The starting design is a 91-residue minibinder that lays one strand alongside a strand of its target, the Ig-like C2-type domain of human leucine-rich repeat neuronal protein 1, and rests a helix on the adjoining sheet. Nothing here comes from an experiment: the structures and all effects on binding are a model's predictions.

Target sequence: PMISHDSFPNRLNVDIGTTVFLDCRAMAEPEPEIYWVTPIGNKITVETLSDKYKLSSEGTLEISNIQIEDSGRYTCVAQNVQGADTRVATIK

Starting design: SNNSPHRIEVKDKKTGKTYSISGTKDELKENQDTFLEFIRKPLGIPKSKKKELKKIMDYYFERAFKAMEKGDDKELEKIMKEMSKKVNKLR

Predicted starting complex, target first:
């Protein structure tokens, strides 16, 4: 799979208490699955039930009520049977 | 945002799957260790060899960045193939 270079900015400075959206677009044959890994290592999928994180079927990660603890590196993973591609977004 | 996209990849020679990291050169430099952890488990490389893996990846990433600066796509492809060979030997 191939994650688009302009899916999201490399680094984001965000205000505490706001909601942030991280977009991740990928192209592959077969169509890729997209998930995110949080800075502490939690895997977020479209099936994940969380008050904090929501992932759309198109690969957009919503992070609610940003706090200092949410800072760090968020990794988008696009995968299929051929392999996987990654790209990292950093929230400060 | 339509900057020259770069991709550095490592091939799992047992399955044929390719694992890559995408971004600008600065993003790739900044996130080398994240990519290292991303590939270590799927390739079956034990934690005891993590320092060895890091030495291999640091060396080949630096060479890859130099090839990217020259626009030498053939050299970049060669570098990624060599890196894949060395990484797979750790498993």
């Amino acid at each position: 799979p191939m994650i688009s270079h302009d899916s999201f900015p490399n680094r984001l400075n965000v205000d505490i208490g706001t909601t942030v959206f991280l977009d991740c677009r990928a192209m592959a044959e077969p169509e890729p699955e997209i998930y995110w890994v949080t800075p502490i290592g939690n895997k977020i999928t479209v099936e994940t039930l969380s008050d904090k994180y929501k992932l759309s079927s198109e690969g957009t990660l919503e992070i609610s009520n940003i706090q200092i603890e949410d800072s760090g590196r968020y990794t988008c993973v696009a995968q299929n049977v051929q392999g996987a591609d990654t790209r990292v977004a950093t929230i400060k | 945002s339509n900057n020259s996209p770069h991709r550095i990849e490592v091939k799992d020679k047992k399955t044929g799957k390719t694992y890559s990291i995408s971004g600008t050169k600065d993003e790739l430099k900044e996130n080398q260790d994240t990519f290292l952890e991303f590939i270590r488990k799927p390739l079956g490389i034990p934690k005891s060899k993590k320092k060895e893996l890091k030495k291999i990846m640091d060396y080949y990433f630096e060479r890859a960045f130099k090839a990217m600066e020259k626009g030498d796509d053939k050299e970049l492809e060669k570098i990624m193939k060599e890196m894949s060979k060395k990484v797979n030997k750790l498993r």

On the binder's second strand, Thr18, Ser20 and Ser22 pair backbone to backbone with the target's Gln82, Ala84 and Thr86. From the binder's first helix, Phe38 lies against target Val77, Ala84 and Thr86, while Glu27 and Asn31 reach target Arg87 and Arg73, respectively.

What happens if we mutate the binder's Phe35 to Asn? Binding is predicted to weaken greatly, so the starting design remains the running best. Phe35, on the first helix, only grazes target Thr86, yet the mutant cannot be placed reliably on the target. The ring may support the binder's own packing, a job that a small polar amide would do poorly.

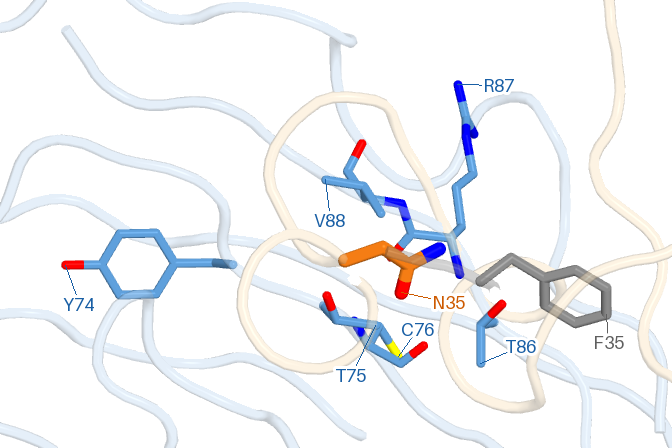
Phe35 to Asn, laid onto the earlier pose near target Thr75, Thr86 and Val88, with the old side chain gray, the new one orange and target residues blue. These views use one predicted model apiece and draw its polar contacts as dashes; some don't hold up in repeat predictions, and the text doesn't count them.

How about Pro5 to Ile, Gly44 to Lys and Met68 to Leu together? This mutant outperforms in silico and becomes the running best, with all three mutations carried forward. Position 5, in a loop, leans on target His5 before and after, while loop position 44 and second-helix position 68 have no lasting contact with the target. These contacts do not explain the gain, and no single mutation can take the credit.

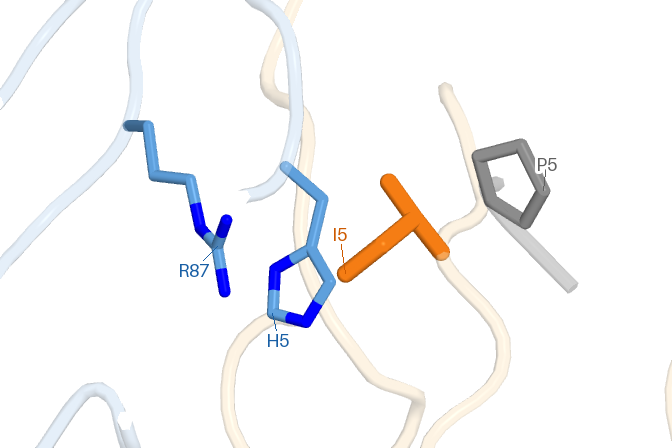
Pro5 to Ile, with target His5 and Arg87.

What does Thr34 to Tyr do on the first helix? It is computed to be about neutral and is not kept. Threonine only brushes target Arg73, Thr75 and Val88 in the running best, whereas tyrosine settles against target Thr75 and Thr86 and hydrogen-bonds to the latter. Added contact need not mean better predicted binding.

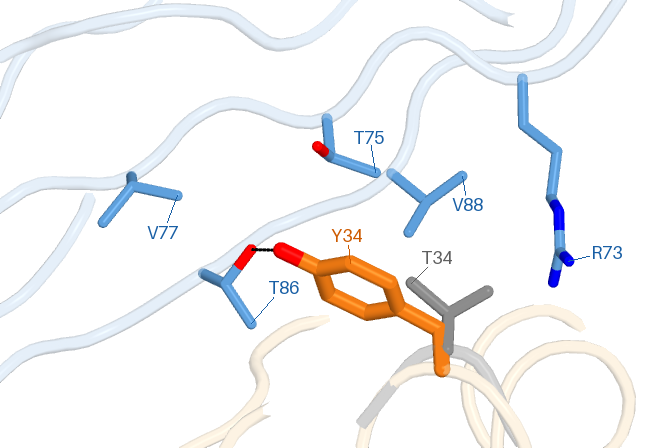
Thr34 to Tyr, with target Arg73, Thr75, Thr86 and Val88.

Where do Ile21 to Gln, Ser22 to Glu and Glu30 to Asp take us? Together they are expected to hurt badly, and we leave them behind. In the running best, Ile21 skims the target strand, Ser22 hydrogen-bonds to target Asp85, and Glu30 forms a salt bridge with target Arg11. The mutant has no dependable pose. A glutamate beside Asp85 could be repelled, and the shorter aspartate might miss Arg11, but the causes cannot be separated.

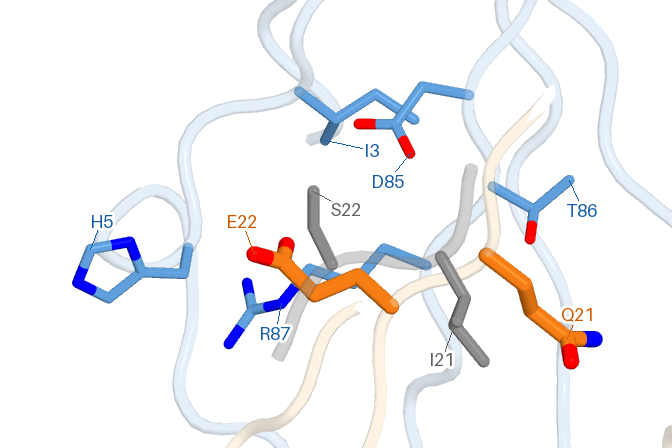
Ser22 to Glu and Ile21 to Gln, with target Asp85, Thr86 and Arg87.

What would you expect from Ile5 to Leu, Glu30 to Arg and Asn31 to Ser? By the model, this mutant is far less likely to bind, and the running best stands. Leu5 still meets target His5, but Arg30 puts a positive charge near target Arg11 where a salt bridge was. Ser31 gives up asparagine's hydrogen bond to target Arg73 and scarcely reaches target Val88. Both helix mutations are plausible contributors.

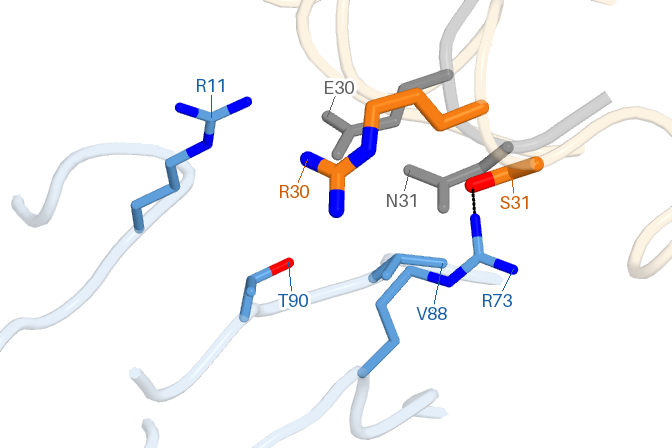
Glu30 to Arg and Asn31 to Ser, with target Arg11, Arg73 and Val88.

And if we combine Asn3 to Tyr, Asn31 to Trp and Phe38 to Met? The set is computed to be strongly unfavorable and is dropped. Loop residue Asn3 hardly meets target His5, but Asn31 and Phe38 both seat the helix on the target's sheet. Tryptophan may crowd one site while methionine loses the flat ring at the other, though without a trustworthy pose this is conjecture.

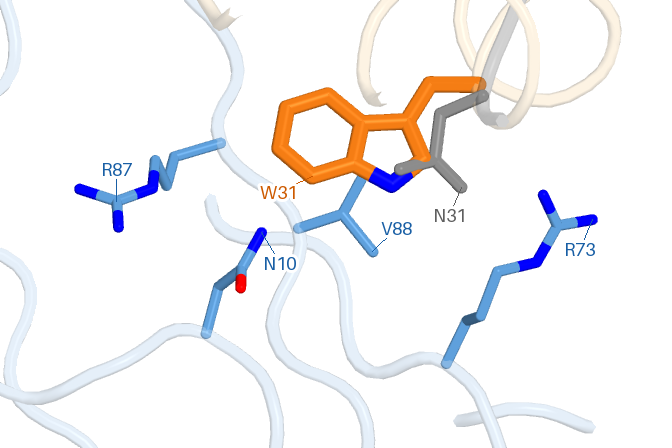
Asn31 to Trp, with target Asn10, Arg73, Arg87 and Val88.

How does the loop respond to Ile5 to Tyr? Predicted binding hardly changes, so isoleucine stays. Tyrosine keeps the contact with target His5, spreads onto target Ile3, Ser4 and Arg87, and hydrogen-bonds to the Ile3 backbone. The contacts do not tell us why this wider footprint brings no benefit.

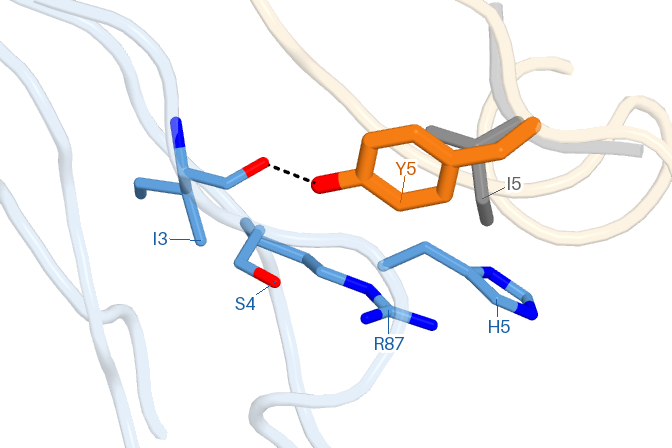
Ile5 to Tyr, with target Ile3, Ser4, His5 and Arg87.

What about Asn31 to Asp on its own? It is expected neither to help nor to hurt, and is not adopted. Aspartate still rests on target Val88 and trades the hydrogen bond to target Arg73 for salt bridges with that residue and target Arg11, which the binder's Glu27 now touches too. The cost of stripping water from the charges may offset their attraction.

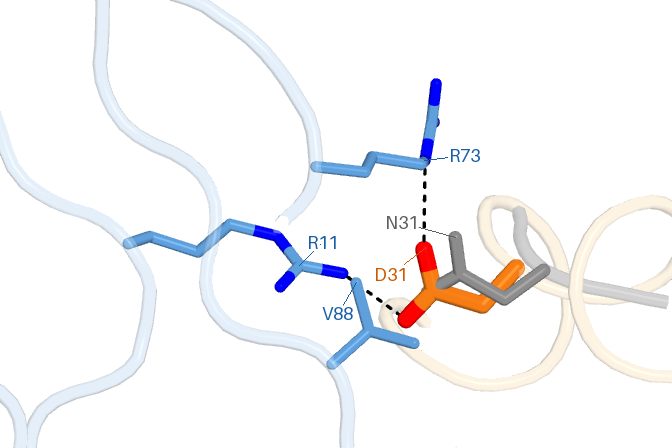
Asn31 to Asp, with target Arg11, Arg73 and Val88.

What follows from Lys17 to Arg, Glu30 to Gly and Phe35 to Ile? The mutant underperforms severely in silico and is set aside. No convincing pose emerges, so we cannot say whether Arg17 keeps lysine's contact with target Gln82 and Gly83. Glycine cannot form the salt bridge to target Arg11 and tends to loosen helices, and losing the Phe35 ring may again matter.

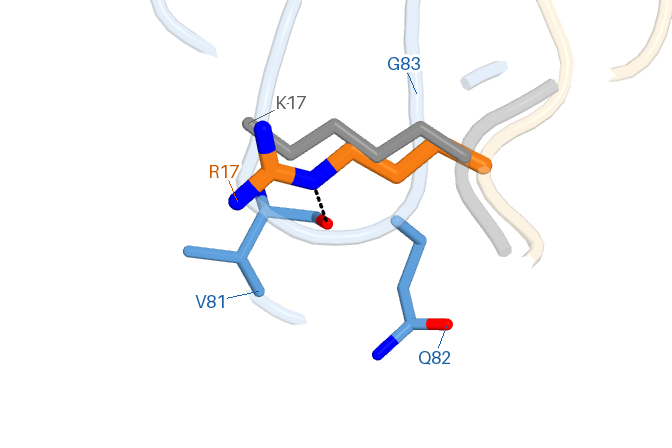
Lys17 to Arg, with target Val81, Gln82 and Gly83.

How does Phe38 to Leu fare? It is predicted to weaken binding, so phenylalanine stays. The ring spans target Val77, Ala84 and Thr86, whereas leucine reaches only Thr86; the binder's Lys17 also shifts from target Gly83 to Val81. Leucine is hydrophobic too, but apparently lacks the breadth to cover this patch.

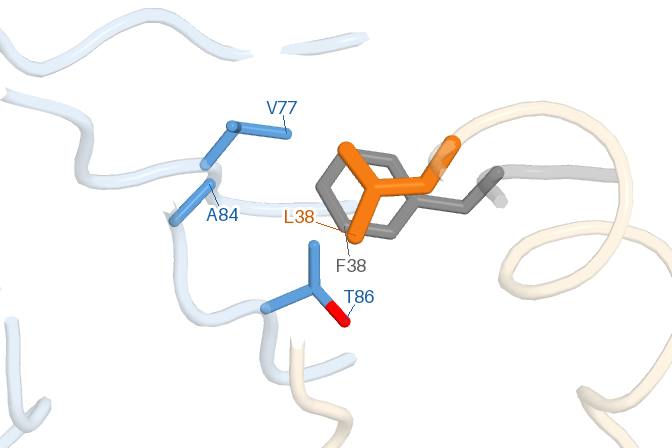
Phe38 to Leu, with target Val77, Ala84 and Thr86.

What if we change Ser20 to Tyr, in the middle of the pairing strand? The mutation is expected to hurt a great deal and is discarded. Serine pairs with the backbone of target Ala84 and Thr86 and hydrogen-bonds to target Asp85, while the mutant finds no settled position. A bulky ring probably cannot fit where the small serine joins this close network.

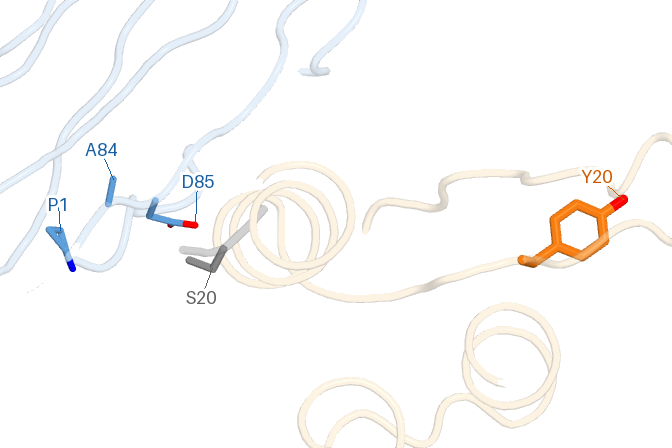
Ser20 to Tyr, laid onto the earlier pose near target Pro1, Ala84 and Asp85.

What is the effect of Phe38 to Tyr? It is computed to be unfavorable, leaving the running best as it is. Tyrosine covers the same target residues, Val77, Ala84 and Thr86, so the contacts alone give no reason. Perhaps its hydroxyl is costly to bury against a largely nonpolar patch.

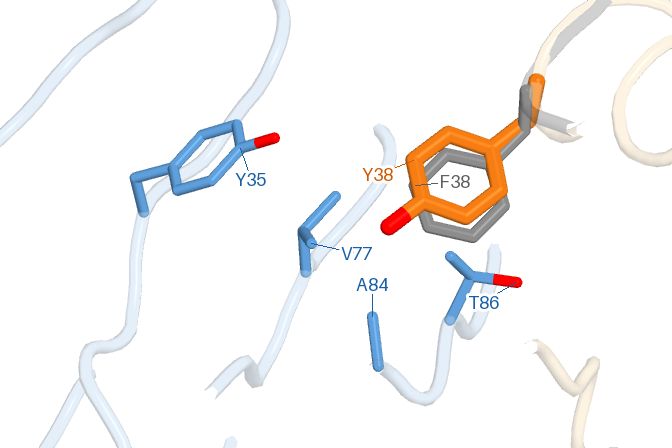
Phe38 to Tyr, with target Tyr35, Val77, Ala84 and Thr86.

Back in the loop, what comes of Ile5 to Phe? The mutant performs about level in silico and is not retained. Phenylalanine adds target Ser4 and Arg87 to the existing contact with His5. As with tyrosine, this position seems to have room for a ring without rewarding it.

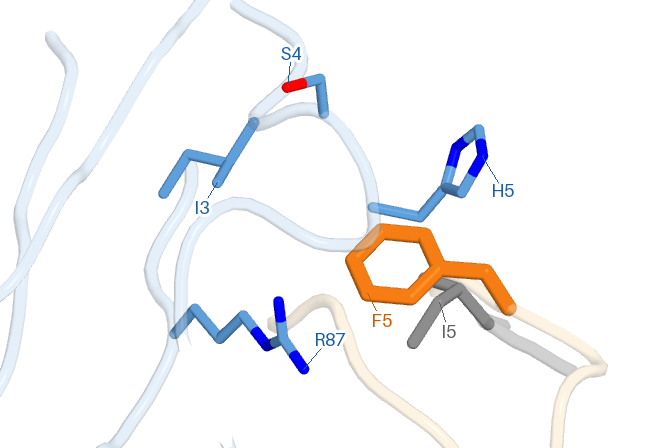
Ile5 to Phe, with target Ile3, Ser4, His5 and Arg87.

How would Arg7 to Ile, Lys17 to Ile and Glu30 to Arg do together? They are predicted to weaken binding sharply, and none is kept. In the running best, Arg7 on the first strand touches target Met2, Lys17 lies along target Gln82 and Gly83, and Glu30 pairs with target Arg11. The mutant's placement is uncertain. Reversing the charge at position 30 is again a suspect, though the strand mutations may share responsibility.

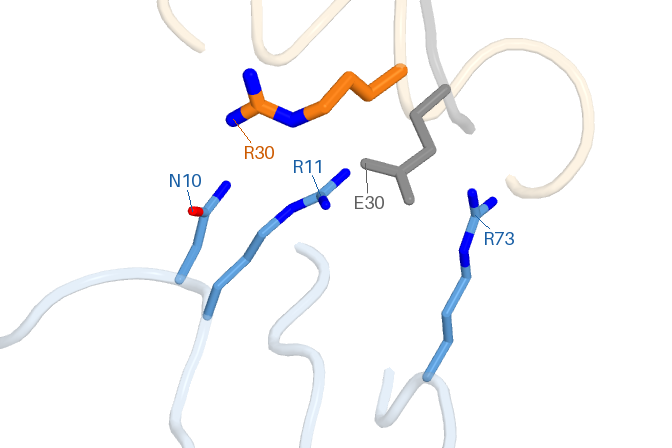
Glu30 to Arg, with target Asn10, Arg11 and Arg73.

What do you make of Thr34 to Val? By the model, this mutant is more likely to bind, and it becomes the running best. Swapping a hydroxyl for a methyl turns glancing contacts into steady packing against target Val88, and the neighboring binder residue Asp33 gains a salt bridge with target Arg73. A compact nonpolar side chain probably suits Val88 better and may help the helix settle.

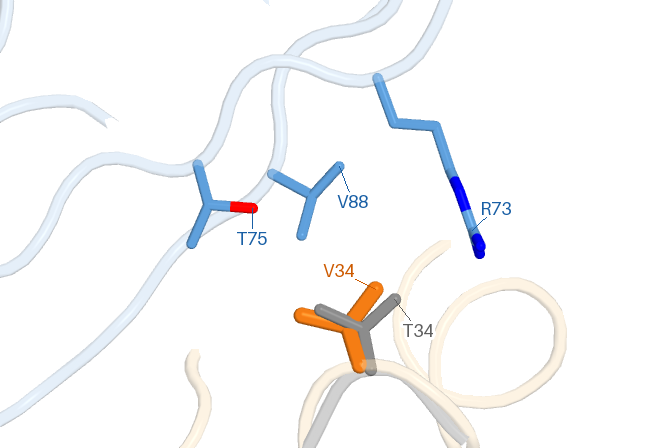
Thr34 to Val, with target Arg73, Thr75 and Val88.

From there, what happens with Arg7 to Val, Tyr19 to Val and Glu27 to Gln? The combination is computed to be highly unfavorable and goes no further. Val7 loses arginine's contact with target Met2 and its salt bridge to target Asp85, and Val19 only skims target Ala84, where tyrosine lay firmly. Gln27 touches target Asn10 and hydrogen-bonds to the backbone of target Val88, but forfeits the salt bridge to target Arg87. Elsewhere, binder Lys17 slips from target Gly83 to Val81, and binder Phe38 from target Ala84 to Thr75. The new contacts seem not to repay the combined losses.

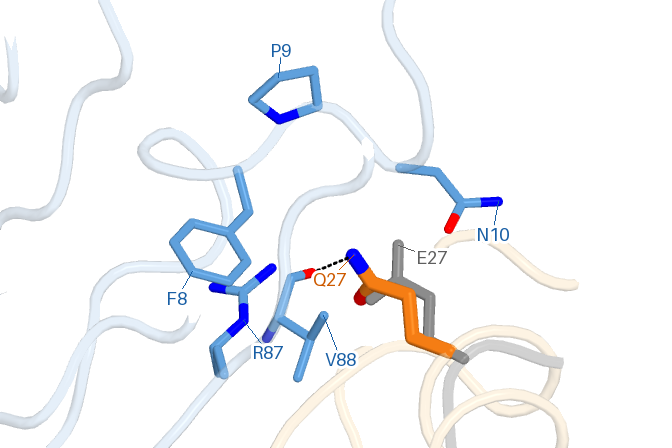
Glu27 to Gln, with target Asn10, Arg87 and Val88.

What about Ser4 to Met, Lys25 to Ile and Asn31 to Asp? Binding is predicted to stay much the same, and the running best is unchanged. Loop position 4 and helix position 25 make no lasting target contact in either form. Asp31 again bridges to target Arg11 and Arg73, which binder Glu27 and Val34, respectively, now touch, and again no net gain appears.

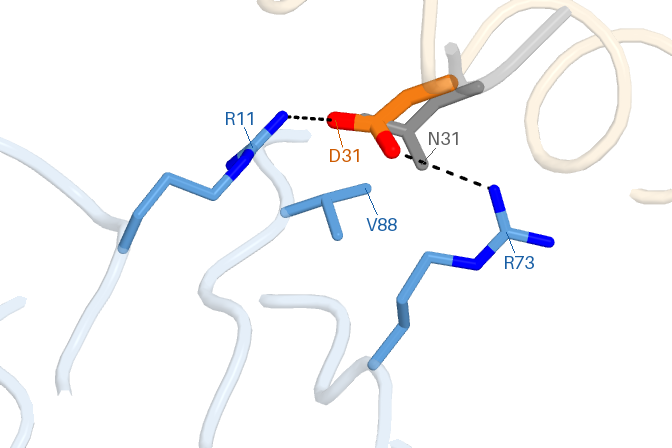
Asn31 to Asp, with target Arg11, Arg73 and Val88.

How does the second strand take Ile21 to Thr? This mutant underperforms by a wide margin in silico and is not kept. Isoleucine only brushes target Asp85 and Thr86, yet with threonine that contact fades and the binder adopts a different pose. Like Phe35, Ile21 may supply hydrophobic packing that holds the binding surface in shape.

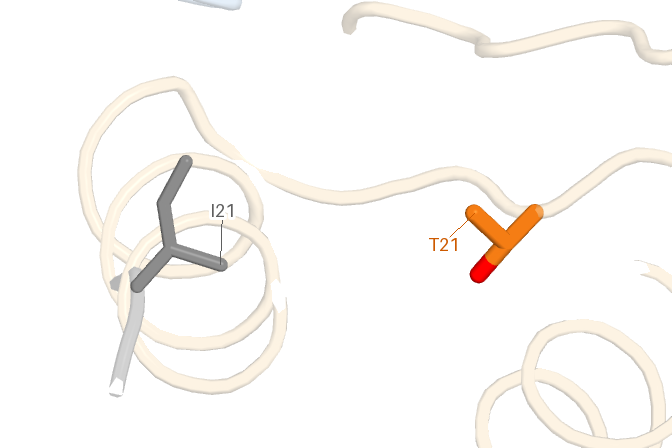
Ile21 to Thr, with the old binder laid onto the new pose and no target residue near enough to draw.

The best design overall carries Pro5 to Ile, Thr34 to Val, Gly44 to Lys and Met68 to Leu. It far outperforms the starting design in silico, and its interface is predicted with confidence.

Final design: SNNSIHRIEVKDKKTGKTYSISGTKDELKENQDVFLEFIRKPLKIPKSKKKELKKIMDYYFERAFKALEKGDDKELEKIMKEMSKKVNKLR

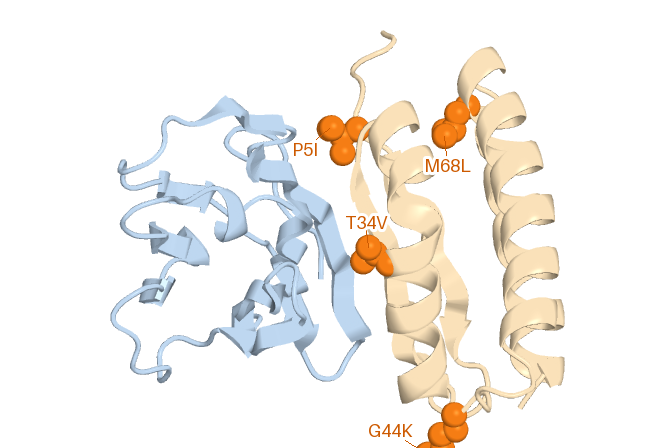
The whole final complex, with the target pale blue, the binder pale orange and the side chains that differ from the start as orange spheres.

Against this target, the predictions favor a binder strand that pairs through Thr18, Ser20 and Ser22 with the target backbone from Gln82 to Thr86, with small hydrogen-bonding side chains beside target Asp85. On the helix, they favor phenylalanine at 38 over leucine or tyrosine, and a compact, nonpolar valine at 34 against target Val88. Around that center, the favored design matches charges: binder Glu27, Glu30 and Asp33 face target Arg87, Arg11 and Arg73, and binder Arg7 faces target Asp85, although none of these pairs is tested alone. Binder position 31 accepts asparagine or aspartate, and position 5 does as well with isoleucine as with a ring.

The predictions argue against bulk at binder position 20 and, on the evidence of combined mutations only, against giving up Glu30, particularly for a positive charge. They also disfavor smaller polar replacements for the binder's Ile21 and Phe35, which appear to matter far more than their slight contact with the target suggests.